# Editing a nanobody against an Acropora G-protein-signaling modulator

How can a nanobody grip a helical surface where greasy side chains sit among charged ones? It has to cover the hydrophobic patches without stranding polar groups away from water. The target here is G-protein-signaling modulator 2-like from Acropora, possibly a single domain of it.

Target sequence: MDDQKFISHGRDFYLLDDFKKAIEYQEKQLKTAIEIGDRDGEGKAYGNLGNAYHSLGEYRKATEYFEKALKTAMEIGDRRGEGEAYGNLGNVNDSLGDSQKAIEYHEKHLKIAIEVGNFDGEGKPMETSVMLTNQLVTIGKPMSIMKKR

Starting nanobody: QVQLVESGGGLVQAGDSLRLSCAASGRTSSLHVDGWFRQALGKEREFVAVISWTGDVTYYTDSVKGRFTISRDNAKNTVYLQMNSLKPEDTAVYYCARALYSSLSVGNVFKYFDYWGQGTQVTVSS

The two are predicted to dock like this:
């Protein structure tokens, strides 16, 4: 029964249990964040709940949570969180087959990804460049470039 | 799987214009972003321009703003770089590149370009 039940459902059972546990954990984190006024933690919990439901194939539920994550990020000025929410909304609309909405969200994601990339004067992301104007740091170079801005 | 092929490079004089083309084949059904990068002899590859799937979002490195224009024709699966008022410092091998939207991340967008062309040489004499 034990191993046979896992084998007959295989990865689906493991994935279901893992996502259910992730949802329970994130619901606790959400309740705590709301109770103590941690708006950043609230937004992260919404995003994580959206990801869990997306993985379960519950795309409409995932969309609701990603929209809450987006709204929270916008309210607190979390530009990175806003970009992540748009990317997630793009991905879930890809899963729903709504290409029009997926394009709209992905384009907003791209715009924010460029904005927060913190490019130097040569168009390189400042996160990968210390005080240099070169491209993305290669394996043989220090990765401390973006920390000063 | 996608194959990208650049064309339109050559030798020109300072102040001249060139138009680069990037033809894609073997297309994917996934939505994507296209960009141009360049590498001068002895230097690291650097970002030049990027364009979104719709063409509505574009971004340019500072040294080419106002001189270069990126555009796309999705019916031809082709991306263009119009290079005006060329300078000797624009001399480089120019590469087109493609990233899937699903692979992008906030912050370092250029880290996620997975598909690259072979490059086309642009040489601008003084």
């Amino acid at each position: 029964m034990d191993d046979q039940k896992f084998i007959s459902h295989g990865r689906d059972f493991y994935l279901l249990d893992d996502f259910k546990k992730a949802i329970e954990y994130q619901e606790k984190q959400l309740k705590t964040a709301i109770e103590i006024g941690d708006r950043d933690g609230e937004g992260k919990a919404y995003g994580n709940l959206g990801n869990a439901y997306h993985s379960l194939g519950e795309y409409r539920k995932a969309t609701e949570y990603f929209e809450k994550a987006l709204k929270t990020a916008m309210e607190i000025g979390d530009r990175r969180g806003e970009g992540e929410a748009y990317g997630n909304l793009g991905n879930v609309n890809d899963s729903l087959g709504d290409s029009q909405k997926a394009i709209e969200y992905h384009e907003k994601h791209l715009k924010i990804a460029i904005e927060v990339g913190n490019f130097d004067g040569e168009g390189k992301p400042m996160e990968t460049s210390v005080m240099l104007t070169n491209q993305l740091v290669t394996i043989g170079k220090p990765m401390s470039i973006m920390k000063k801005r | 799987q996608v194959q990208l092929v650049e064309s339109g490079g050559g030798l020109v004089q300072a102040g001249d214009s060139l138009r680069l083309s990037c033809a894609a084949s073997g297309r994917t059904s996934s939505l994507h972003v296209d960009g141009w990068f360049r590498q001068a002899l002895g230097k690291e590859r650097e970002f030049v321009a990027v364009i979104s799937w719709t063409g509505d979002v574009t971004y340019y490195t500072d040294s080419v703003k106002g001189r270069f224009t990126i555009s796309r024709d999705n019916a031809k699966n082709t991306v263009y770089l119009q290079m005006n008022s060329l300078k000797p410092e624009d001399t480089a091998v120019y590469y087109c590149a493609r990233a899937l939207y699903s692979s992008l991340s906030v912050g370092n967008v250029f880290k996620y370009f997975d598909y690259w062309g072979q490059g086309t040489q642009v040489t601008v004499s003084s």

All structures and outcomes below are computed predictions, and none has been checked by experiment. Numbering is sequential along each chain, with no antibody scheme applied. Each mutant is made from, and compared with, the best design so far, called the reference. Residues belong to the nanobody unless marked as the target's.

## Y101->W

Q: What happens when this CDR3 tyrosine becomes tryptophan?

A: Predicted affinity falls. Y101 rests against target H106 and L110 and hydrogen-bonds to target E107. Tryptophan touches all three but loses the bond, and W53 loses its contacts as the pose shifts. The tyrosine hydroxyl probably matters more than extra ring area.

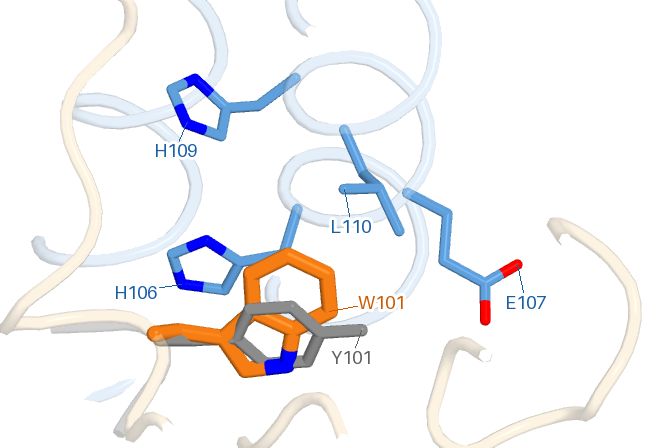
Y101->W beside target H106, E107, H109 and L110, with the old side chain gray, the new one orange and the target's residues blue. In every panel, a dashed line is a polar contact in that particular model; the discussion ignores those that don't recur across predictions.

## T54->R

Q: How does arginine fare at this CDR2 position?

A: Computed binding goes down. T54 hydrogen-bonds to target E107 through both backbone and side chain. Arginine might seem a natural partner for glutamate, but the mutant yields no reliable pose, so crowding by the longer chain is only a guess.

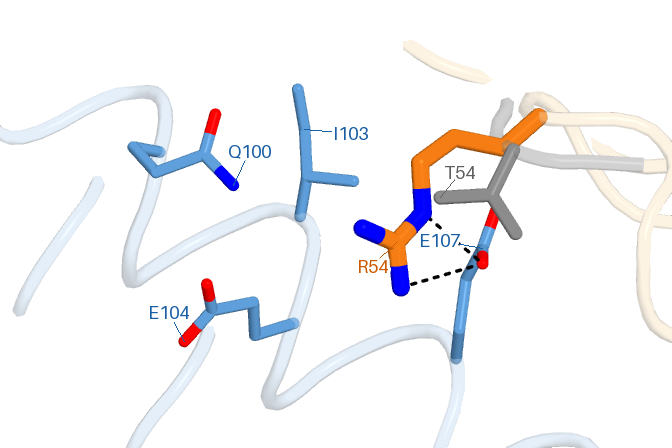
T54->R near target Q100, I103, E104 and E107.

## L104->S

Q: What follows when a CDR3 leucine becomes small and polar?

A: Predicted affinity falls sharply. L104 only grazes target H109 and L110, and the mutant cannot be placed with confidence. Such light contact does not explain so large a loss, though leucine may help shape the loop.

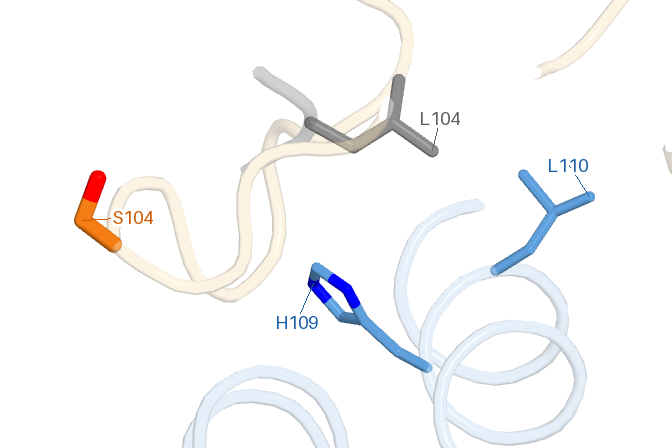
L104->S, laid onto the earlier pose, beside target H109 and L110.

## L31->I/Y59->D

Q: What do isoleucine in CDR1 and aspartate in CDR2 do together?

A: Computed binding goes down. Residue 31 moves from target I103 to target H106, while D59 merely brushes target I114 and F119, which the tyrosine ring covered. S52 and W53 lose their bonds to target E107, although Y101 gains bonds to target H106 and H109. An acid plausibly suits the greasy patch poorly, but either edit could be responsible.

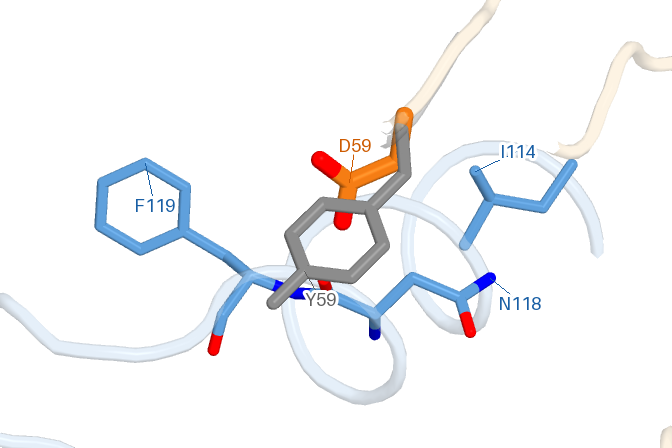
Y59->D near target I114, N118 and F119, with the old binder laid onto the new pose.

## V33->A/W53->L

Q: What if side chains in CDR1 and CDR2 both shrink?

A: Predicted affinity rises, and this mutant becomes the reference. A33 nearly gives up valine's contact with target L110. L53 preserves tryptophan's packing against target I103 and its backbone bond to target E107. The pose shifts, perhaps settling more easily with less bulk, but no new contact explains the gain.

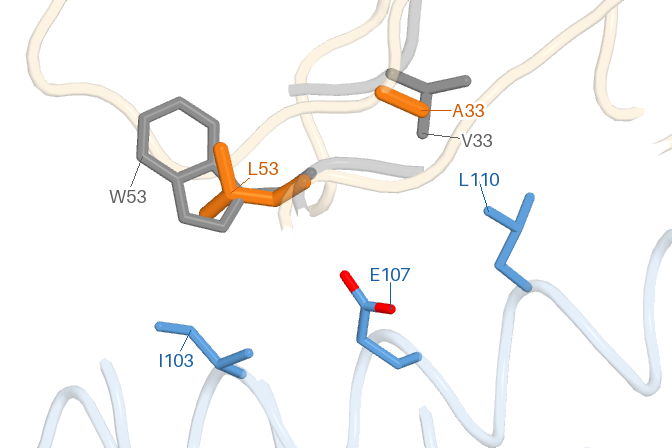
V33->A/W53->L with target I103, E107 and L110.

## S102->P/G107->N

Q: How does CDR3 respond to gaining a proline and losing a glycine?

A: Computed binding goes down steeply. P102 forms a backbone bond to target N91, which serine hardly reached, while N107 loses glycine's faint contacts with target R80, G117 and N118. L53 and Y101 both lose their bonds to target E107. Either edit could restrict the backbone and so displace the loop.

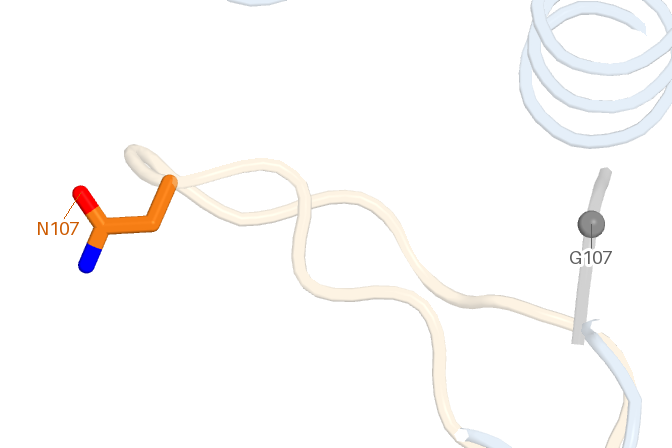
G107->N, with the old binder laid onto the new pose and no target residue close enough to draw.

## L31->I

Q: What does this CDR1 edit do alone?

A: It brings a large fall in predicted affinity. Isoleucine keeps leucine's contact with target I103 and adds target A102, so the contacts do not account for the loss. Branching next to the backbone may suit this loop poorly.

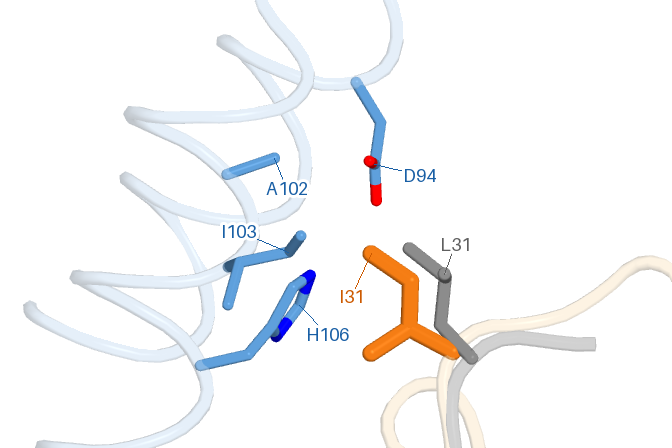
L31->I among target D94, A102, I103 and H106, with the old binder laid onto the new pose.

## Y101->T/S103->D

Q: What comes of putting threonine and aspartate into CDR3?

A: Computed binding goes far down. T101 still meets target H106 but loses tyrosine's packing and hydrogen bond with target E107. Residue 103 has no lasting target contact in either form. Threonine's hydroxyl probably lacks the reach, though the added charge may also contribute.

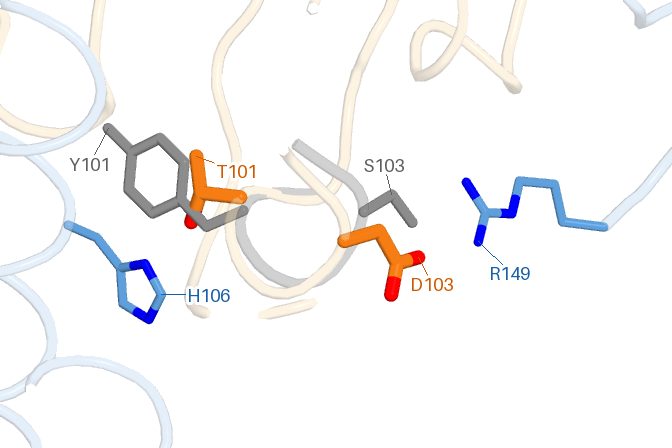
Y101->T/S103->D with target H106 and R149, the old binder laid onto the new pose.

## L104->H/N108->Y

Q: What is the effect of two new rings in CDR3?

A: Predicted affinity falls. H104 trades leucine's light touch on target H109 and L110 for one on target N91. N108 skimmed target M126 and E127, whereas Y108 lies against target E84, A113 and N118. These contacts come with a different pose, apparently a less favorable one.

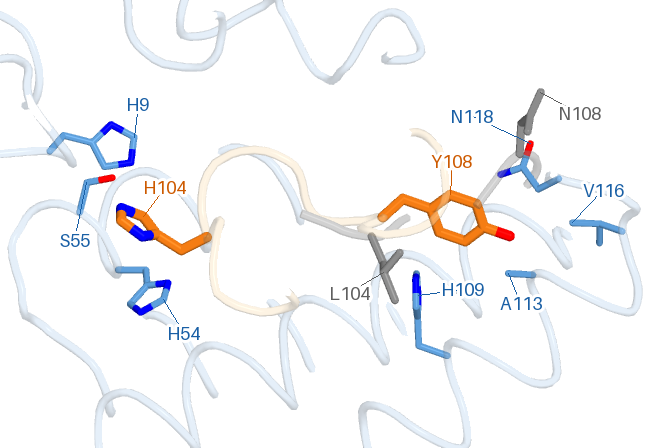
L104->H/N108->Y with target residues including H109, A113, V116 and N118, the old binder laid onto the new pose.

## D56->E

Q: What does lengthening this CDR2 acid do?

A: Computed binding holds about level, and the reference keeps D56. Aspartate scarcely meets target E107, and glutamate makes no stable contact. The charge is unchanged, and length seems to matter little between the two.

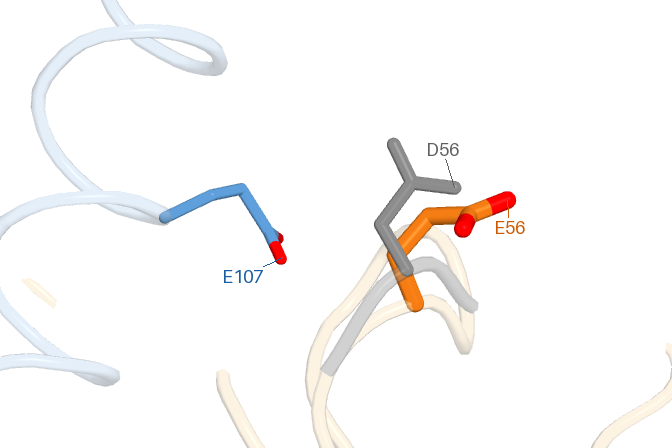
D56->E near target E107.

## V106->R/N108->I

Q: How do arginine and isoleucine fare in CDR3?

A: Predicted affinity falls. V106 nestles against target R80, G83, E84 and V116, but R106 finds no steady partner in the different pose that results. I108 swaps faint contacts with target M126 and E127 for equally faint ones with target A113 and N118. Losing valine's compact fit is a likely cause, though it is not isolated.

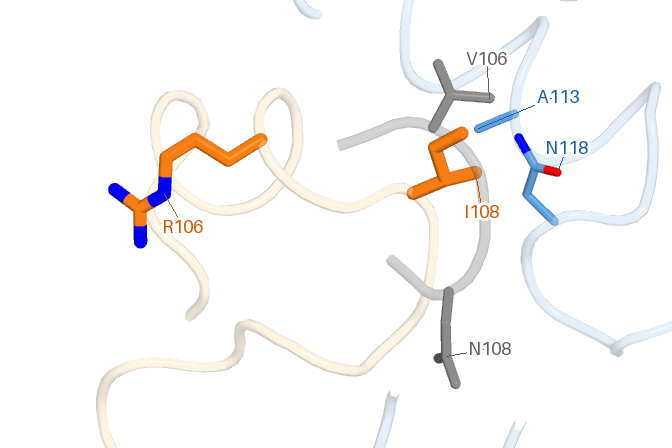
V106->R/N108->I with target A113 and N118, the old binder laid onto the new pose.

## S52->T/G107->D

Q: What happens with an extra methyl in CDR2 and an acid in CDR3?

A: Computed binding goes down a long way. T52 keeps serine's hydrogen bond to target E107 and adds packing, and D107 forms a salt bridge with target R80, which glycine only brushed. However, V57 comes off target L110 and K111. The local gains may come at the expense of the overall fit.

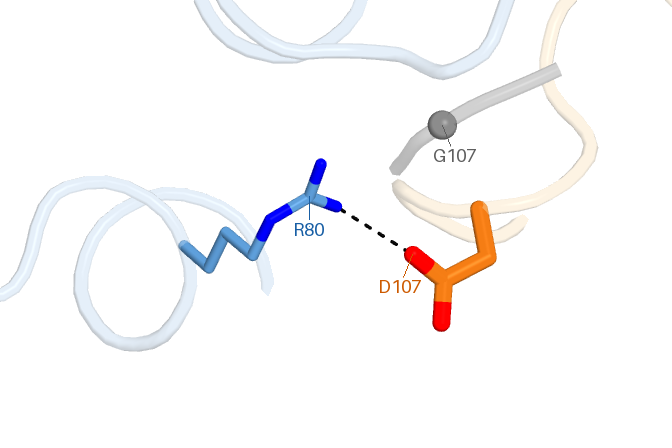
G107->D beside target R80, with the old binder laid onto the new pose.

## L53->V/T54->S

Q: What if two CDR2 neighbors each lose a carbon?

A: Predicted affinity falls heavily. V53 still touches target I103 but loses the backbone bond to target E107. S54 retains both of threonine's bonds to that glutamate without the packing, and Y101 loses its bond too. The trimmed carbons may help hold this network in position.

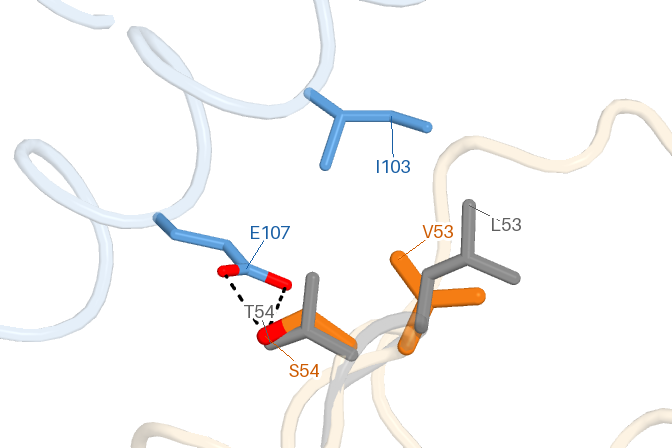
L53->V/T54->S with target I103 and E107.

## D56->G/Y112->D

Q: What results from removing an acid in CDR2 and adding one in CDR3?

A: Computed binding goes up, and both edits enter the reference. Residue 56 only grazes target E107 before and after, and residue 112 has no steady target contact either way. The contacts leave the gain unexplained. Less repulsion from target E107 or an easier CDR2 turn is possible, but neither edit can take sole credit.

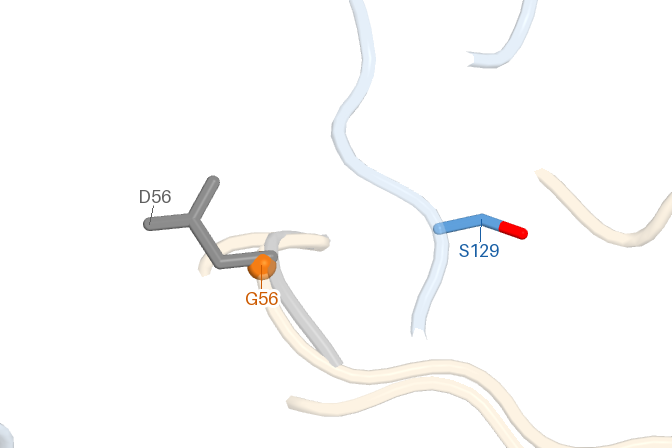
D56->G with target S129, the old binder laid onto the new pose.

## L53->W

Q: What happens when tryptophan returns to CDR2?

A: Predicted affinity falls. Both residues lean on target I103 and make a backbone bond to target E107, so the difference may lie in how the bulkier ring shifts the pose. This single edit shows that leucine is preferred here in the current reference.

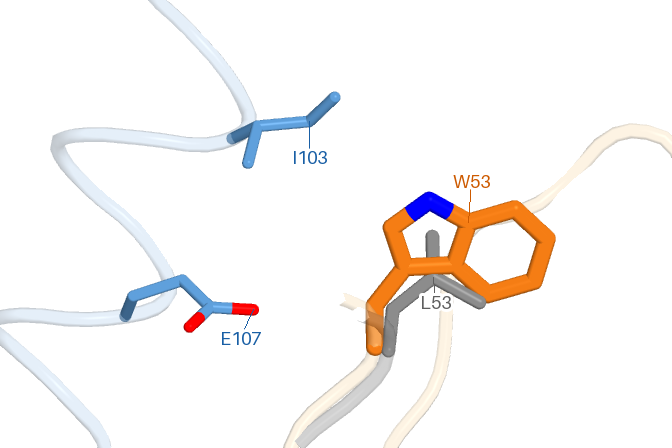
L53->W beside target I103 and E107, with the old binder laid onto the new pose.

## T54->K/Y101->V

Q: How does lysine in CDR2 combine with valine in CDR3?

A: Computed binding goes down sharply. K54 keeps the backbone bond to target E107 and reaches target I103, but loses threonine's side-chain bond. V101 retains only target H106. L53 also loses its bond to target E107, and L104 leaves target L110. Removing two hydroxyl partners of one glutamate is the likely cost.

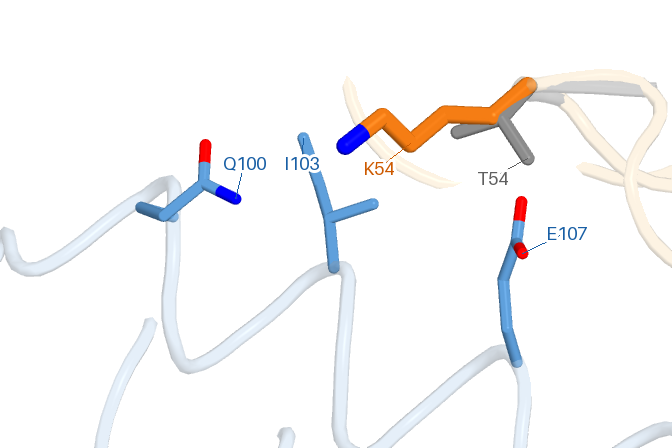
T54->K near target Q100, I103 and E107, with the old binder laid onto the new pose.

## A99->I

Q: What does a larger hydrophobic residue do at the base of CDR3?

A: Predicted affinity rises, making this the reference. Neither alanine nor isoleucine holds a contact with the target. Elsewhere, L104 now packs against target H109 and V109 against target I114, while V106 exchanges target G83 and E84 for target A113. Isoleucine probably acts indirectly, bracing the loop from within.

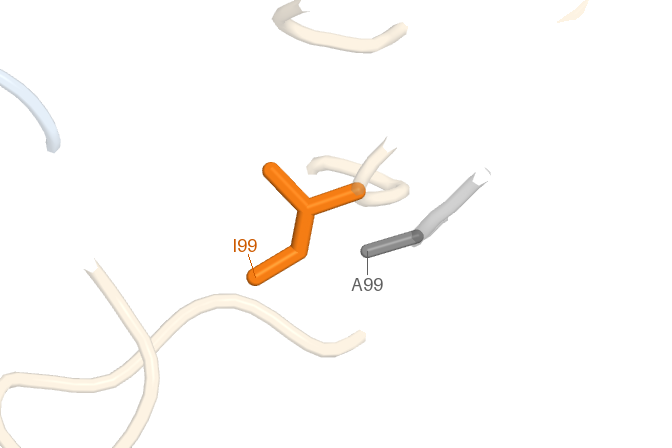
A99->I, with no target residue close enough to draw.

## The resulting design

The best design carries V33->A/W53->L/D56->G/A99->I/Y112->D. Its predicted affinity is far above that of the start, and its interface is modelled with confidence.

Final sequence: QVQLVESGGGLVQAGDSLRLSCAASGRTSSLHADGWFRQALGKEREFVAVISLTGGVTYYTDSVKGRFTISRDNAKNTVYLQMNSLKPEDTAVYYCARILYSSLSVGNVFKDFDYWGQGTQVTVSS

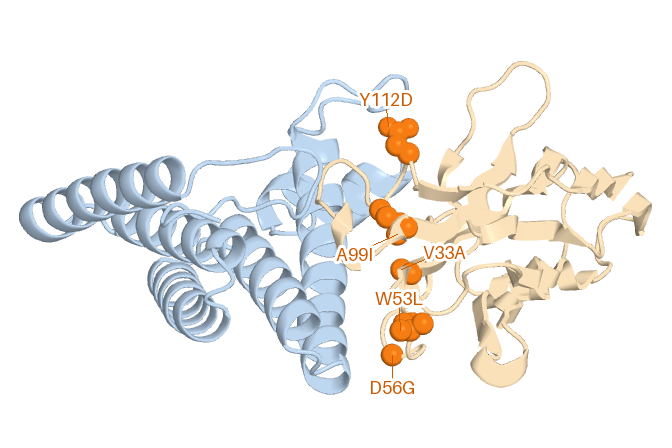
The whole final complex, with the target pale blue, the binder pale orange and side chains that differ from the start as orange spheres.

## What this target wants

The predictions favor neutral hydrogen-bond donors around target E107: the hydroxyls of S52, T54 and Y101, and the backbone at 53 and 54. Mostly hydrophobic packing surrounds this center. L31 and L53 cover target I103, V57 and L104 meet target L110, and Y59, V109 and F110 gather on target I114. Compact V106 fits against target R80, A113 and V116. Away from these contacts, isoleucine is favored at 99, while A33, G56 and D112 are supported only as members of paired edits.

The predictions argue against replacing Y101, putting long basic residues at 54, or using isoleucine at 31, tryptophan at 53 or polar residues at 104. Paired edits also cast doubt on charge at 59 or 106 and on replacing G107. An added ring contact or salt bridge is no assurance of higher computed binding when the rest of the interface moves.